# Reading a minibinder interface with bacterial RidA

How can a small protein grip a surface of charged side chains and exposed loop backbone? Such groups are comfortable in water, and covering them carries a cost unless they find new partners. This site on the bacterial enamine deaminase RidA posed that problem for a 93-residue minibinder.

Target sequence: MSKRQNFNPGPRAERYHNDLHFSTATRVGDLIWVSGQVGIDPATSAPADGIEAQARFAFDGVKQALEAAGSSMDNILELLTYHTDMARDGETFGRVKDEYIKEPYPCWTGIGVTHLARPELLCEVRVVAYAND

Starting binder sequence: MEILKIELIEHQGKRAAKAIFKDKKGKERKGRLLPRKDQDGNPYFINNVVPLEGPDDIDAYTSRKPVSDTENLSEEEMEEIFLELLEEFDKKH

Co-folded model of the target and the binder:
């Protein structure tokens, strides 16, 4: 019987765990939930300039979290995305998504929101995946 | 607020700035002044402040200041804008 495991890869995830009290990924058996990942550029600690860069950082964060939890981008079952301006950003976000997510495609819900946790954030990506093991 | 270091830099081919400072509560922080344009092409700076230790710390603040130009400012003008934004952060926090 698998118990819940939590994964907080790297110093930033550890600070989120310790200071804001959430885990970057949780796993029970073969199922993995990844907290929403956003487009912060690690070189500046600021939201990246524009939706293409932000989406790449968000998907890179998902990839890192899944790998820490024993999974991969190929194993995503459900994709939930949040956007501050879907009309402006939808095409570019979709193109970046297609670079990271290949067949078989996950189910996907995209939702427009008024703002995200920090000013200048344009998108957020949350997934559910299954484990490699 | 005590400025420990302030420096004009280039980030991704654009003029930017960075600073290390101590806020009024004695906490050491990093600031980054980064150029942006809105949907209509209007220039502004963002100011991103995080604690000195821990990259990508969520104890971070981002604010913006509209400007007439981000590329043709003197070094003195850029520094003045940056200091203004850092002082605004310090007053609020």
């Amino acid at each position: 019987m698998s118990k819940r495991q939590n994964f907080n890869p790297g110093p930033r995830a550890e600070r989120y765990h310790n200071d804001l009290h959430f885990s970057t990924a949780t796993r029970v058996g073969d199922l993995i939930w990844v907290s929403g990942q956003v487009g912060i550029d690690p070189a500046t600690s600021a939201p990246a300039d524009g939706i293409e860069a932000q989406a790449r950082f968000a998907f890179d964060g998902v990839k890192q979290a899944l790998e820490a939890a024993g999974s991969s981008m190929d194993n995503i079952l459900e994709l939930l995305t949040y956007h501050t301006d879907m009309a402006r950003d939808g095409e570019t976000f979709g193109r970046v998504k297609d670079e990271y997510i290949k067949e078989p495609y996950p189910c996907w819900t995209g939702i427009g929101v008024t703002h995200l946790a920090r000013p200048e954030l344009l998108c957020e990506v949350r997934v559910v995946a299954y484990a490699n093991d | 607020m005590e400025i420990l270091k302030i420096e004009l830099i280039e980030h991704q081919g654009k003029r930017a700035a960075k600073a290390i400072f101590k806020d009024k509560k004695g906490k050491e922080r990093k600031g980054r002044l980064l150029p942006r344009k809105d949907q209509d092409g209007n220039p502004y700076f963002i100011n991103n402040v995080v604690p000195l230790e821990g990259p990508d710390d969520i104890d971070a603040y981002t604010s913006r200041k509209p400007v007439s130009d981000t590329e043709n400012l003197s070094e003195e003008e850029m520094e003045e804008i940056f200091l203004e934004l850092l002082e605004e952060f310090d007053k609020k926090h």

The binder's strands lay across the target loop from Ile40 to Asp49 and reached target Arg118 and Glu120, while a binder loop met the helix carrying target Tyr16 and Leu20. Every structure and verdict on binding here was computed, and none was measured.

Each variant was made from, and compared with, the baseline, meaning the best design up to that point. Mutations always refer to the binder, as do residues not marked as the target's.

## Asp56→Gly

Asp56→Gly left predicted binding about the same, and the baseline stood. In its loop, Asp56 had hydrogen-bonded to target Ser45 through both backbone and side chain. Glycine only grazed that serine, while Arg32 gained contact with target Thr44. The lost bonds were apparently dispensable or compensated.

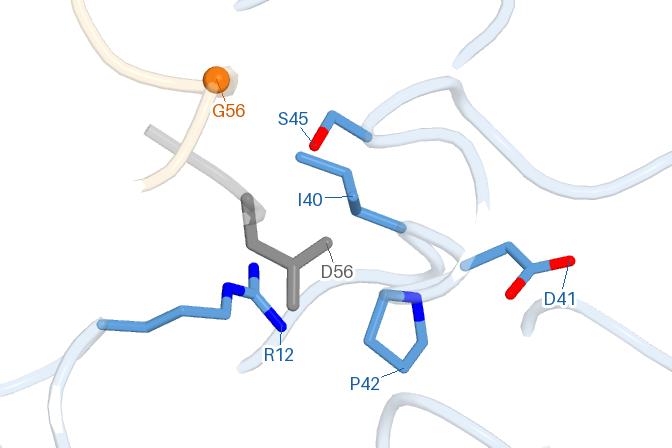
Asp56→Gly near target Arg12, Asp41 and Ser45, with the old side chain gray, the new residue orange and target residues blue. Throughout, dashed lines are the polar contacts of just the one model drawn; the discussion ignores those that don't recur across predictions.

## Arg36→Asn and Asp57→Asn

With Arg36→Asn and Asp57→Asn, predicted binding was much weaker. Arg36, on strand 3, had hydrogen-bonded to the backbone of target Pro47 and rested against target Asp49, whereas loop residue Asp57 only brushed target Arg15. The variant could not be placed reliably. Losing arginine's reach is a plausible cause, but the mutations were not separated.

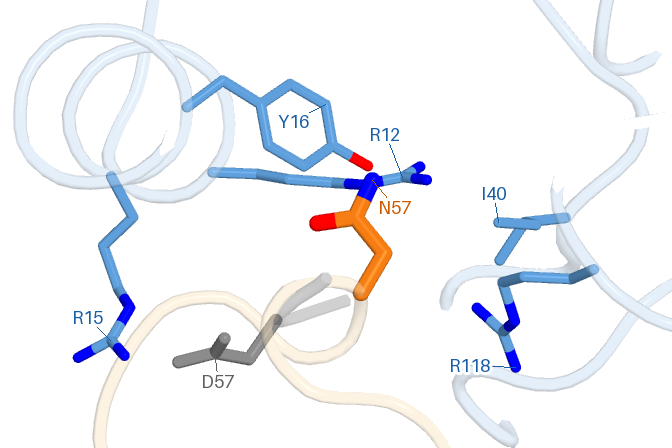
Asp57→Asn, overlaid on the baseline pose near target Arg12, Arg15 and Tyr16.

## Tyr44→Lys and Val50→Gly

Together, Tyr44→Lys and Val50→Gly were expected to reduce affinity sharply. On strand 4, Tyr44 had lain against target Glu120 and hydrogen-bonded to it, and Val50 had touched target Ser45. No dependable complex emerged. Lysine might seem a natural partner for glutamate, but its charge did not rescue this combination.

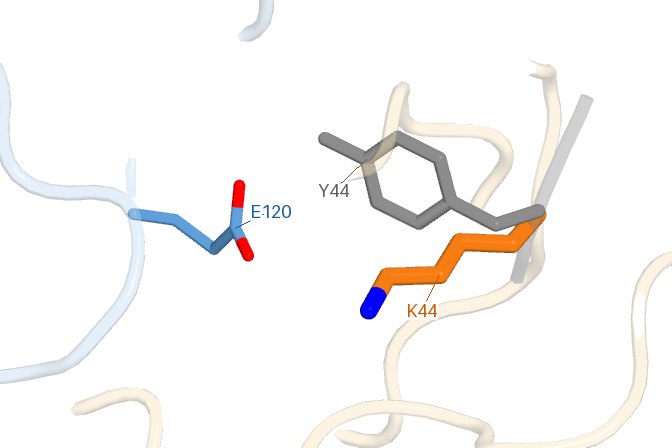
Tyr44→Lys, overlaid on the baseline pose beside target Glu120.

## Tyr44→Asp and Arg64→Glu

Predicted binding was far weaker after Tyr44→Asp and Arg64→Glu. Both original residues had engaged target Glu120, with Arg64 forming a salt bridge from strand 5. The variant's position was uncertain, but surrounding a glutamate with more carboxylates would probably replace attraction with repulsion.

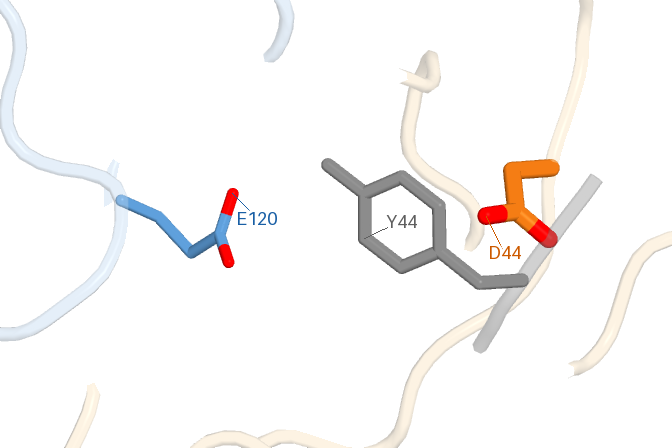
Tyr44→Asp and target Glu120, shown in the baseline pose.

## Asn48→Leu

Asn48→Leu made predicted binding much weaker. From strand 4, Asn48 had hydrogen-bonded to the backbone of target Thr44 and Ser45 and to target Arg118, while touching target Ala46. Leucine is similar in size but lacks an amide to donate and accept hydrogen bonds, which may explain why no convincing arrangement was found.

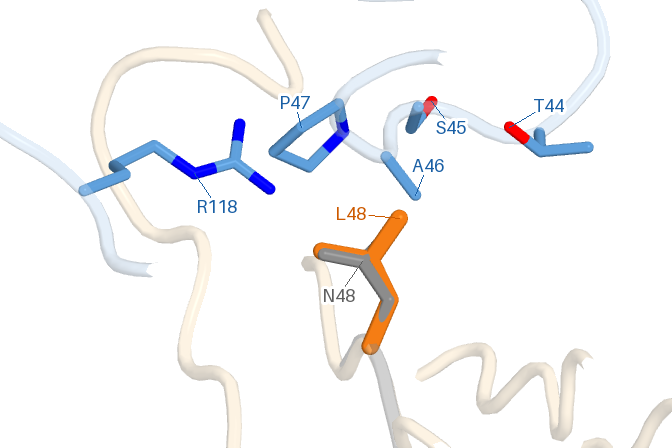
Asn48→Leu, overlaid on the baseline pose among target Thr44, Ser45, Ala46 and Arg118.

## Leu34→Val and Arg36→Asn

The strand 3 pair Leu34→Val and Arg36→Asn was expected to reduce affinity greatly. Leu34 had leaned on target Thr44, and Arg36 had reached target Pro47 and Asp49. With both shortened, the binding mode was unresolved. Arg36→Asn had now appeared in two large losses, which implicated it without isolating it.

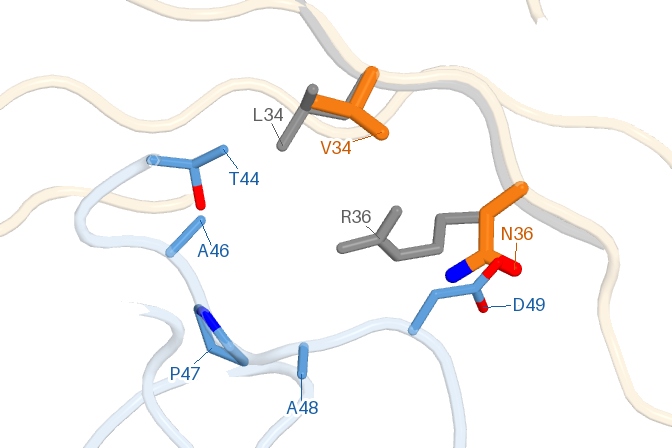
Leu34→Val and Arg36→Asn, overlaid on the baseline pose near target Thr44, Pro47 and Asp49.

## Asn48→His

With Asn48→His, predicted binding was far weaker. The model was too uncertain to show whether any bonds to target Thr44, Ser45 or Arg118 survived. Since both leucine and the polar histidine fared poorly, this position probably depended on the particular size and hydrogen-bonding geometry of asparagine.

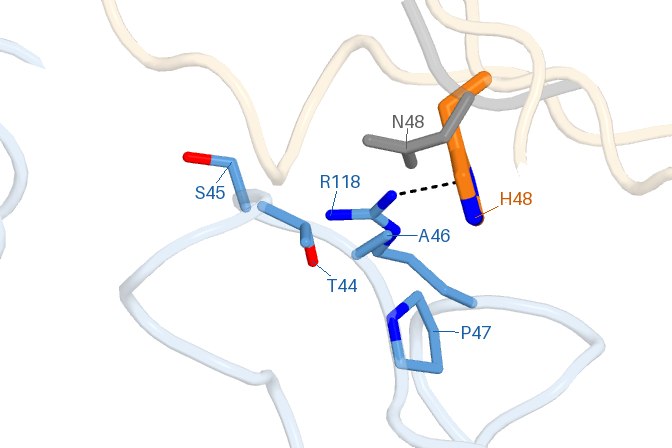
Asn48→His among target Thr44, Ser45, Ala46 and Arg118.

## Ala16→Ile

Ala16→Ile made predicted binding stronger and entered the baseline. Alanine, on strand 2, had no consistent target contact, and isoleucine only skimmed target Thr44. Elsewhere, His11 gained a hydrogen bond to target Asp41 and Arg32 settled against target Thr44, although Tyr44 lost its bond to target Glu120. The larger side chain may have helped indirectly, by supporting its neighbors.

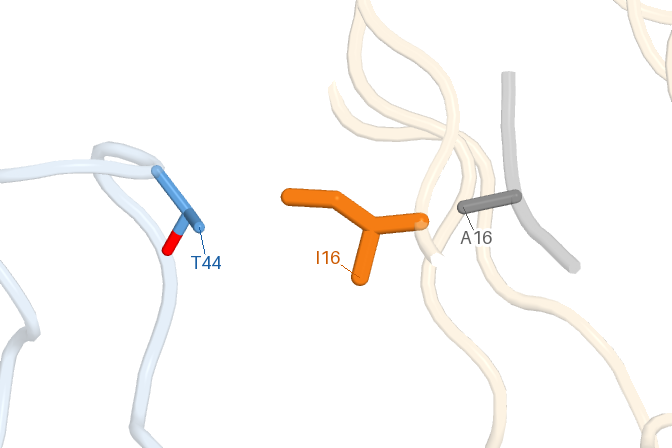
Ala16→Ile beside target Thr44.

## Asp56→Leu

Asp56→Leu was expected to reduce affinity markedly. In the new baseline, Asp56 formed a salt bridge with target Arg12 and a hydrogen bond with target Ser45. A leucine side chain can supply neither, and this variant had no trustworthy placement. Because glycine had been tolerated earlier, added bulk or altered loop shape may have mattered more than lost charge.

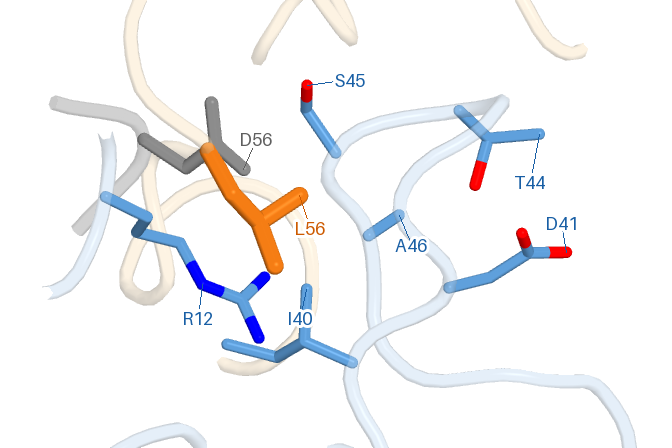
Asp56→Leu, overlaid on the baseline pose near target Arg12, Ile40 and Ser45.

## Gln12→Arg and Lys14→Arg

Predicted binding was weaker with Gln12→Arg and Lys14→Arg. Loop residue Gln12 had lightly touched target Asp41 and Phe57, and its replacement lay against that phenylalanine. On strand 2, arginine preserved the salt bridge from position 14 to target Asp49. These contacts did not explain the decline.

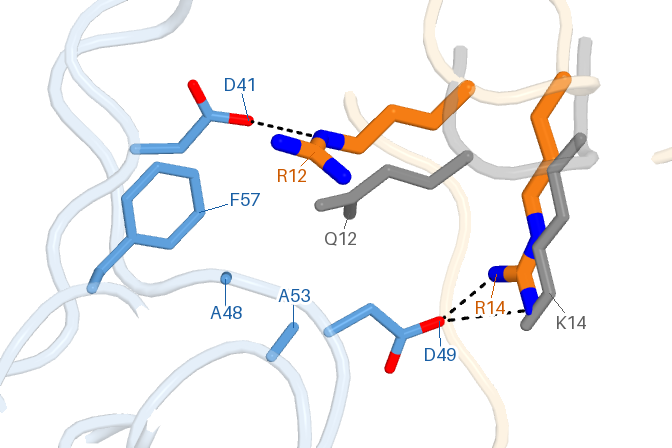
Gln12→Arg and Lys14→Arg with target Asp41, Asp49 and Phe57.

## Asp56→Ser

After Asp56→Ser, predicted binding was weaker. Aspartate's links to target Arg12 and Ser45 gave way to a complex too uncertain to interpret. Small size alone was evidently insufficient here. Serine may have surrendered aspartate's interactions without offering glycine's backbone freedom.

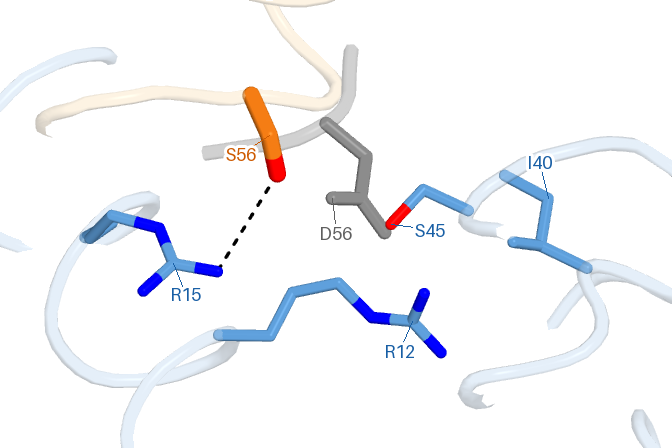
Asp56→Ser near target Arg12, Arg15, Ile40 and Ser45.

## Arg32→Phe

Arg32→Phe was expected to enhance affinity greatly, and it joined Ile16 in the baseline. Both side chains contacted target Thr44 from strand 3, but with phenylalanine, Tyr44 regained its hydrogen bond to target Glu120. A rigid, nonpolar ring probably covered the threonine's methyl group at less cost than a flexible, charged arginine. The same contact partner can thus accompany very different outcomes.

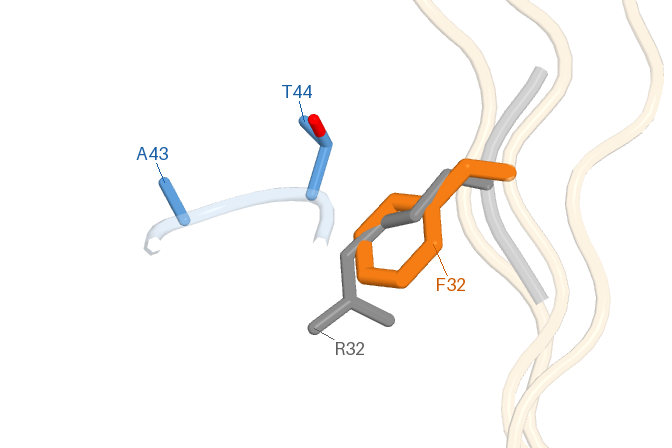
Arg32→Phe beside target Ala43 and Thr44.

## Ala60→Pro

The loop mutation Ala60→Pro gave weaker predicted binding. Proline made fuller contact with target Arg118 than alanine had, but Asp56 lost its hydrogen bond to target Ser45. Proline restricts the backbone, so the local gain may have come at the expense of the loop's overall fit.

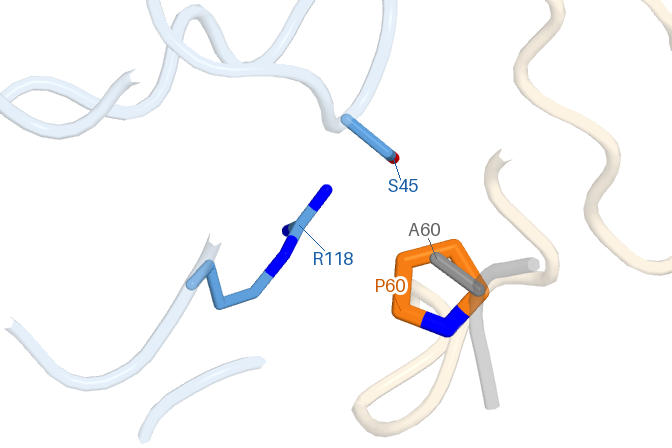
Ala60→Pro with target Ser45 and Arg118.

## His11→Phe

Predicted binding became much weaker with His11→Phe. Histidine, on strand 1, had hydrogen-bonded to target Asp41, whereas phenylalanine found no lasting contact. The binder shifted, losing the bonds from Tyr44 to target Glu120 and from Asn48 to the backbone of target Ser45, plus Pro55's contact with target Arg15. His11 therefore seemed to help position the whole binder.

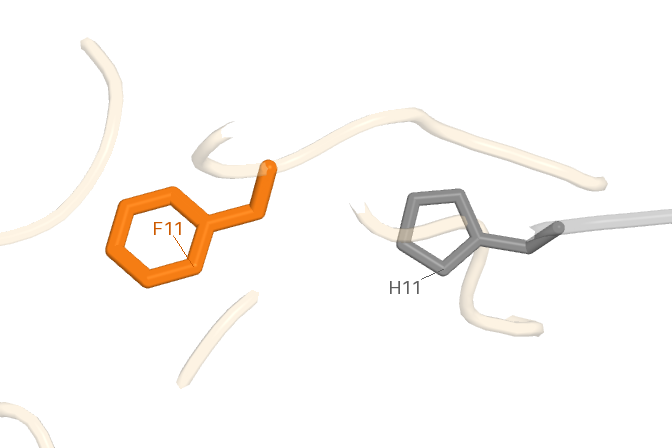
His11→Phe, with the old binder overlaid on the new pose and no target residue near enough to draw.

## Asp57→Val

Asp57→Val was expected to reduce affinity. In this baseline, Asp57 formed a salt bridge with target Arg12, hydrogen-bonded to target Tyr16 and touched target Ile40. Valine offered only nonpolar contact with target Tyr16 and Arg118. Although Val50 gained contact with target Ser45, Pro55, Asp56 and Ile58 all lost interactions, suggesting that aspartate had helped seat the loop.

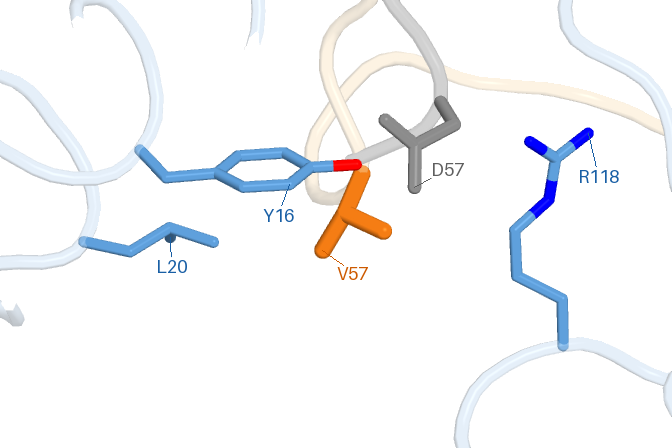
Asp57→Val near target Tyr16, Leu20 and Arg118, with the old binder overlaid on the new pose.

## Phe32→Leu and Leu34→Met

Combining Phe32→Leu with Leu34→Met left predicted binding far weaker. Both positions still touched target Thr44, yet His11 lost its bond to target Asp41, and Asn48 its bond to the backbone of target Thr44. Shape apparently mattered as well as hydrophobicity, though neither mutation could be blamed individually. A new contact between Ile58 and target Asp19 did not compensate.

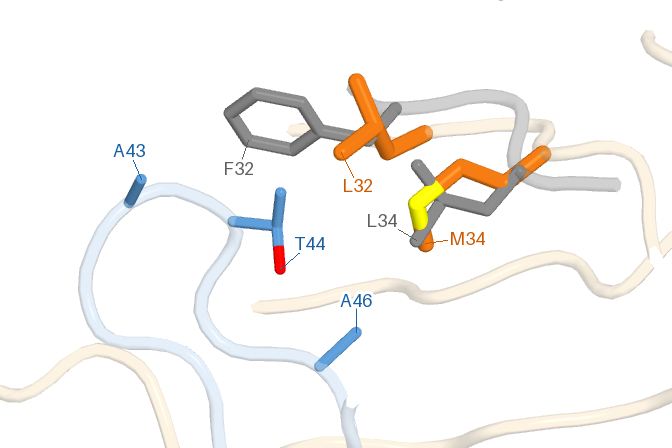
Phe32→Leu and Leu34→Met beside target Ala43, Thr44 and Ala46.

## His11→Met and Ile58→Met

For His11→Met with Ile58→Met, predicted binding was weaker. Position 11 exchanged its hydrogen bond to target Asp41 for contact with target Thr44. In the loop, position 58 stayed against target Arg15 and Leu20 but traded target Tyr16 for Asp19, and Asp56 lost its packing against target Ser45. The missing hydrogen bond may have contributed, although either mutation could have been responsible.

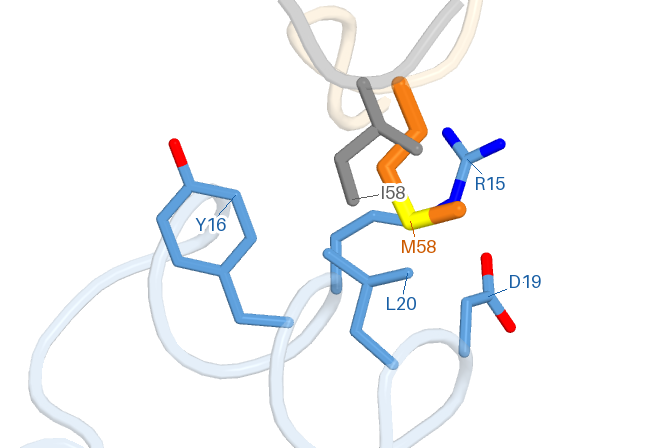
Ile58→Met among target Arg15, Tyr16, Asp19 and Leu20.

## His11→Tyr and Pro35→Lys

His11→Tyr and Pro35→Lys were jointly expected to reduce affinity. Tyrosine kept the bond to target Asp41 and added packing against target Asp41, Ala43 and Thr44. Position 35, on strand 3, remained at the fringe of target Asp49. At target Ser45, Val50 gained contact while Asp56 lost its hydrogen bond. The cause was unclear, but more contact did not ensure a better result.

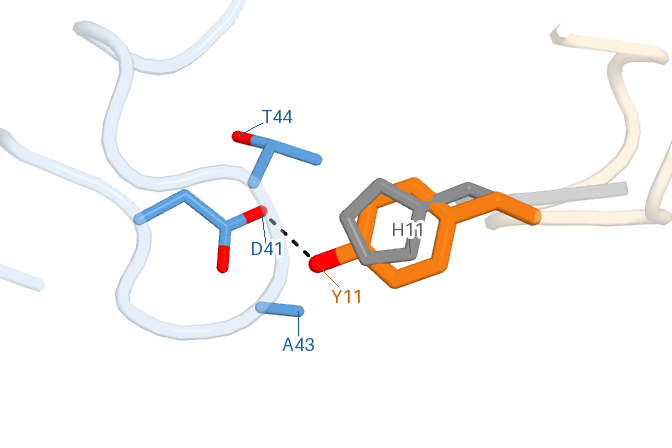
His11→Tyr with target Asp41, Ala43 and Thr44.

## Gly31→Ala and Asp56→Gly

With Gly31→Ala and Asp56→Gly, predicted binding was stronger, and both were kept. Position 31, on strand 3, had no persistent target contact before or after, and Gly56 gave up aspartate's hydrogen bond to target Ser45 for a glancing touch. The contacts therefore did not explain the gain. Alanine may have steadied the strand, but Asp56→Gly had been tested alone only in a different background, so the credit belonged to the pair.

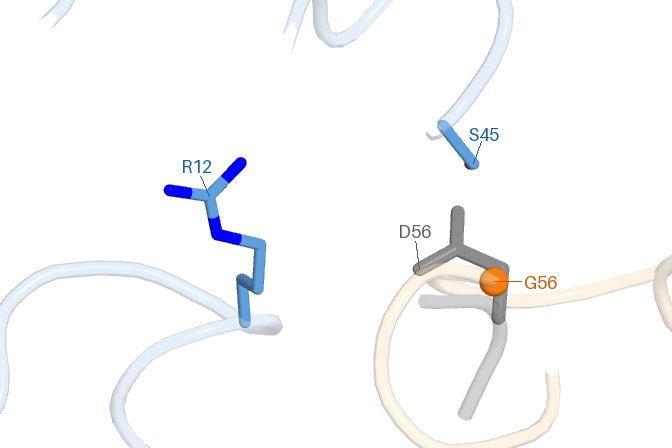
Asp56→Gly near target Arg12 and Ser45.

## Ala16→Ile, Gly31→Ala, Arg32→Phe and Asp56→Gly together

The best design carried these four mutations. Its predicted binding was far stronger than that of the starting binder, and its interface was modelled with confidence.

Final binder sequence: MEILKIELIEHQGKRIAKAIFKDKKGKERKAFLLPRKDQDGNPYFINNVVPLEGPGDIDAYTSRKPVSDTENLSEEEMEEIFLELLEEFDKKH

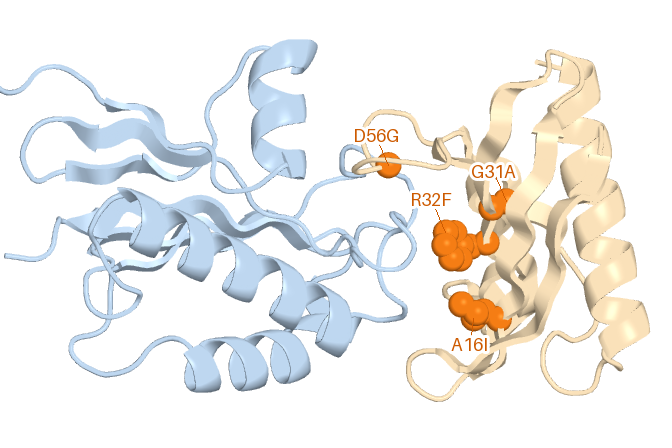
The whole final complex, with the target pale blue, the binder pale orange and side chains that differ from the start as orange spheres.

## What this target wants from a binder

The predictions favored well-shaped nonpolar cover for target Thr44, supplied by Phe32 and Leu34 with Ile16 nearby. Around that patch, they favored precisely placed polar groups: His11 for target Asp41, and Asn48 for the target's loop backbone and Arg118. Long, basic side chains completed the hold on that loop, with Arg36 reaching the backbone of target Pro47 and Lys14 pairing with target Asp49. Tyr44, Ile46 and Arg64 surrounded target Glu120, while Thr62 hydrogen-bonded to target Arg118.

At the target helix, the favored design combined nonpolar Pro55 and Ile58 with acidic Asp57 and Asp59, which engaged target Tyr16 and Arg15, respectively. Position 56 accommodated aspartate or glycine, with glycine doing best alongside Ala31.

The predictions argued against leucine or histidine at 48, phenylalanine at 11, leucine or serine at 56, valine at 57 and proline at 60. Paired mutations also cautioned against shortening Arg36, placing acids beside target Glu120, and treating hydrophobic residues at 32 and 34 as interchangeable. Overall, they favored improving the fit around target Thr44 while preserving the hydrogen bonds of His11 and Asn48.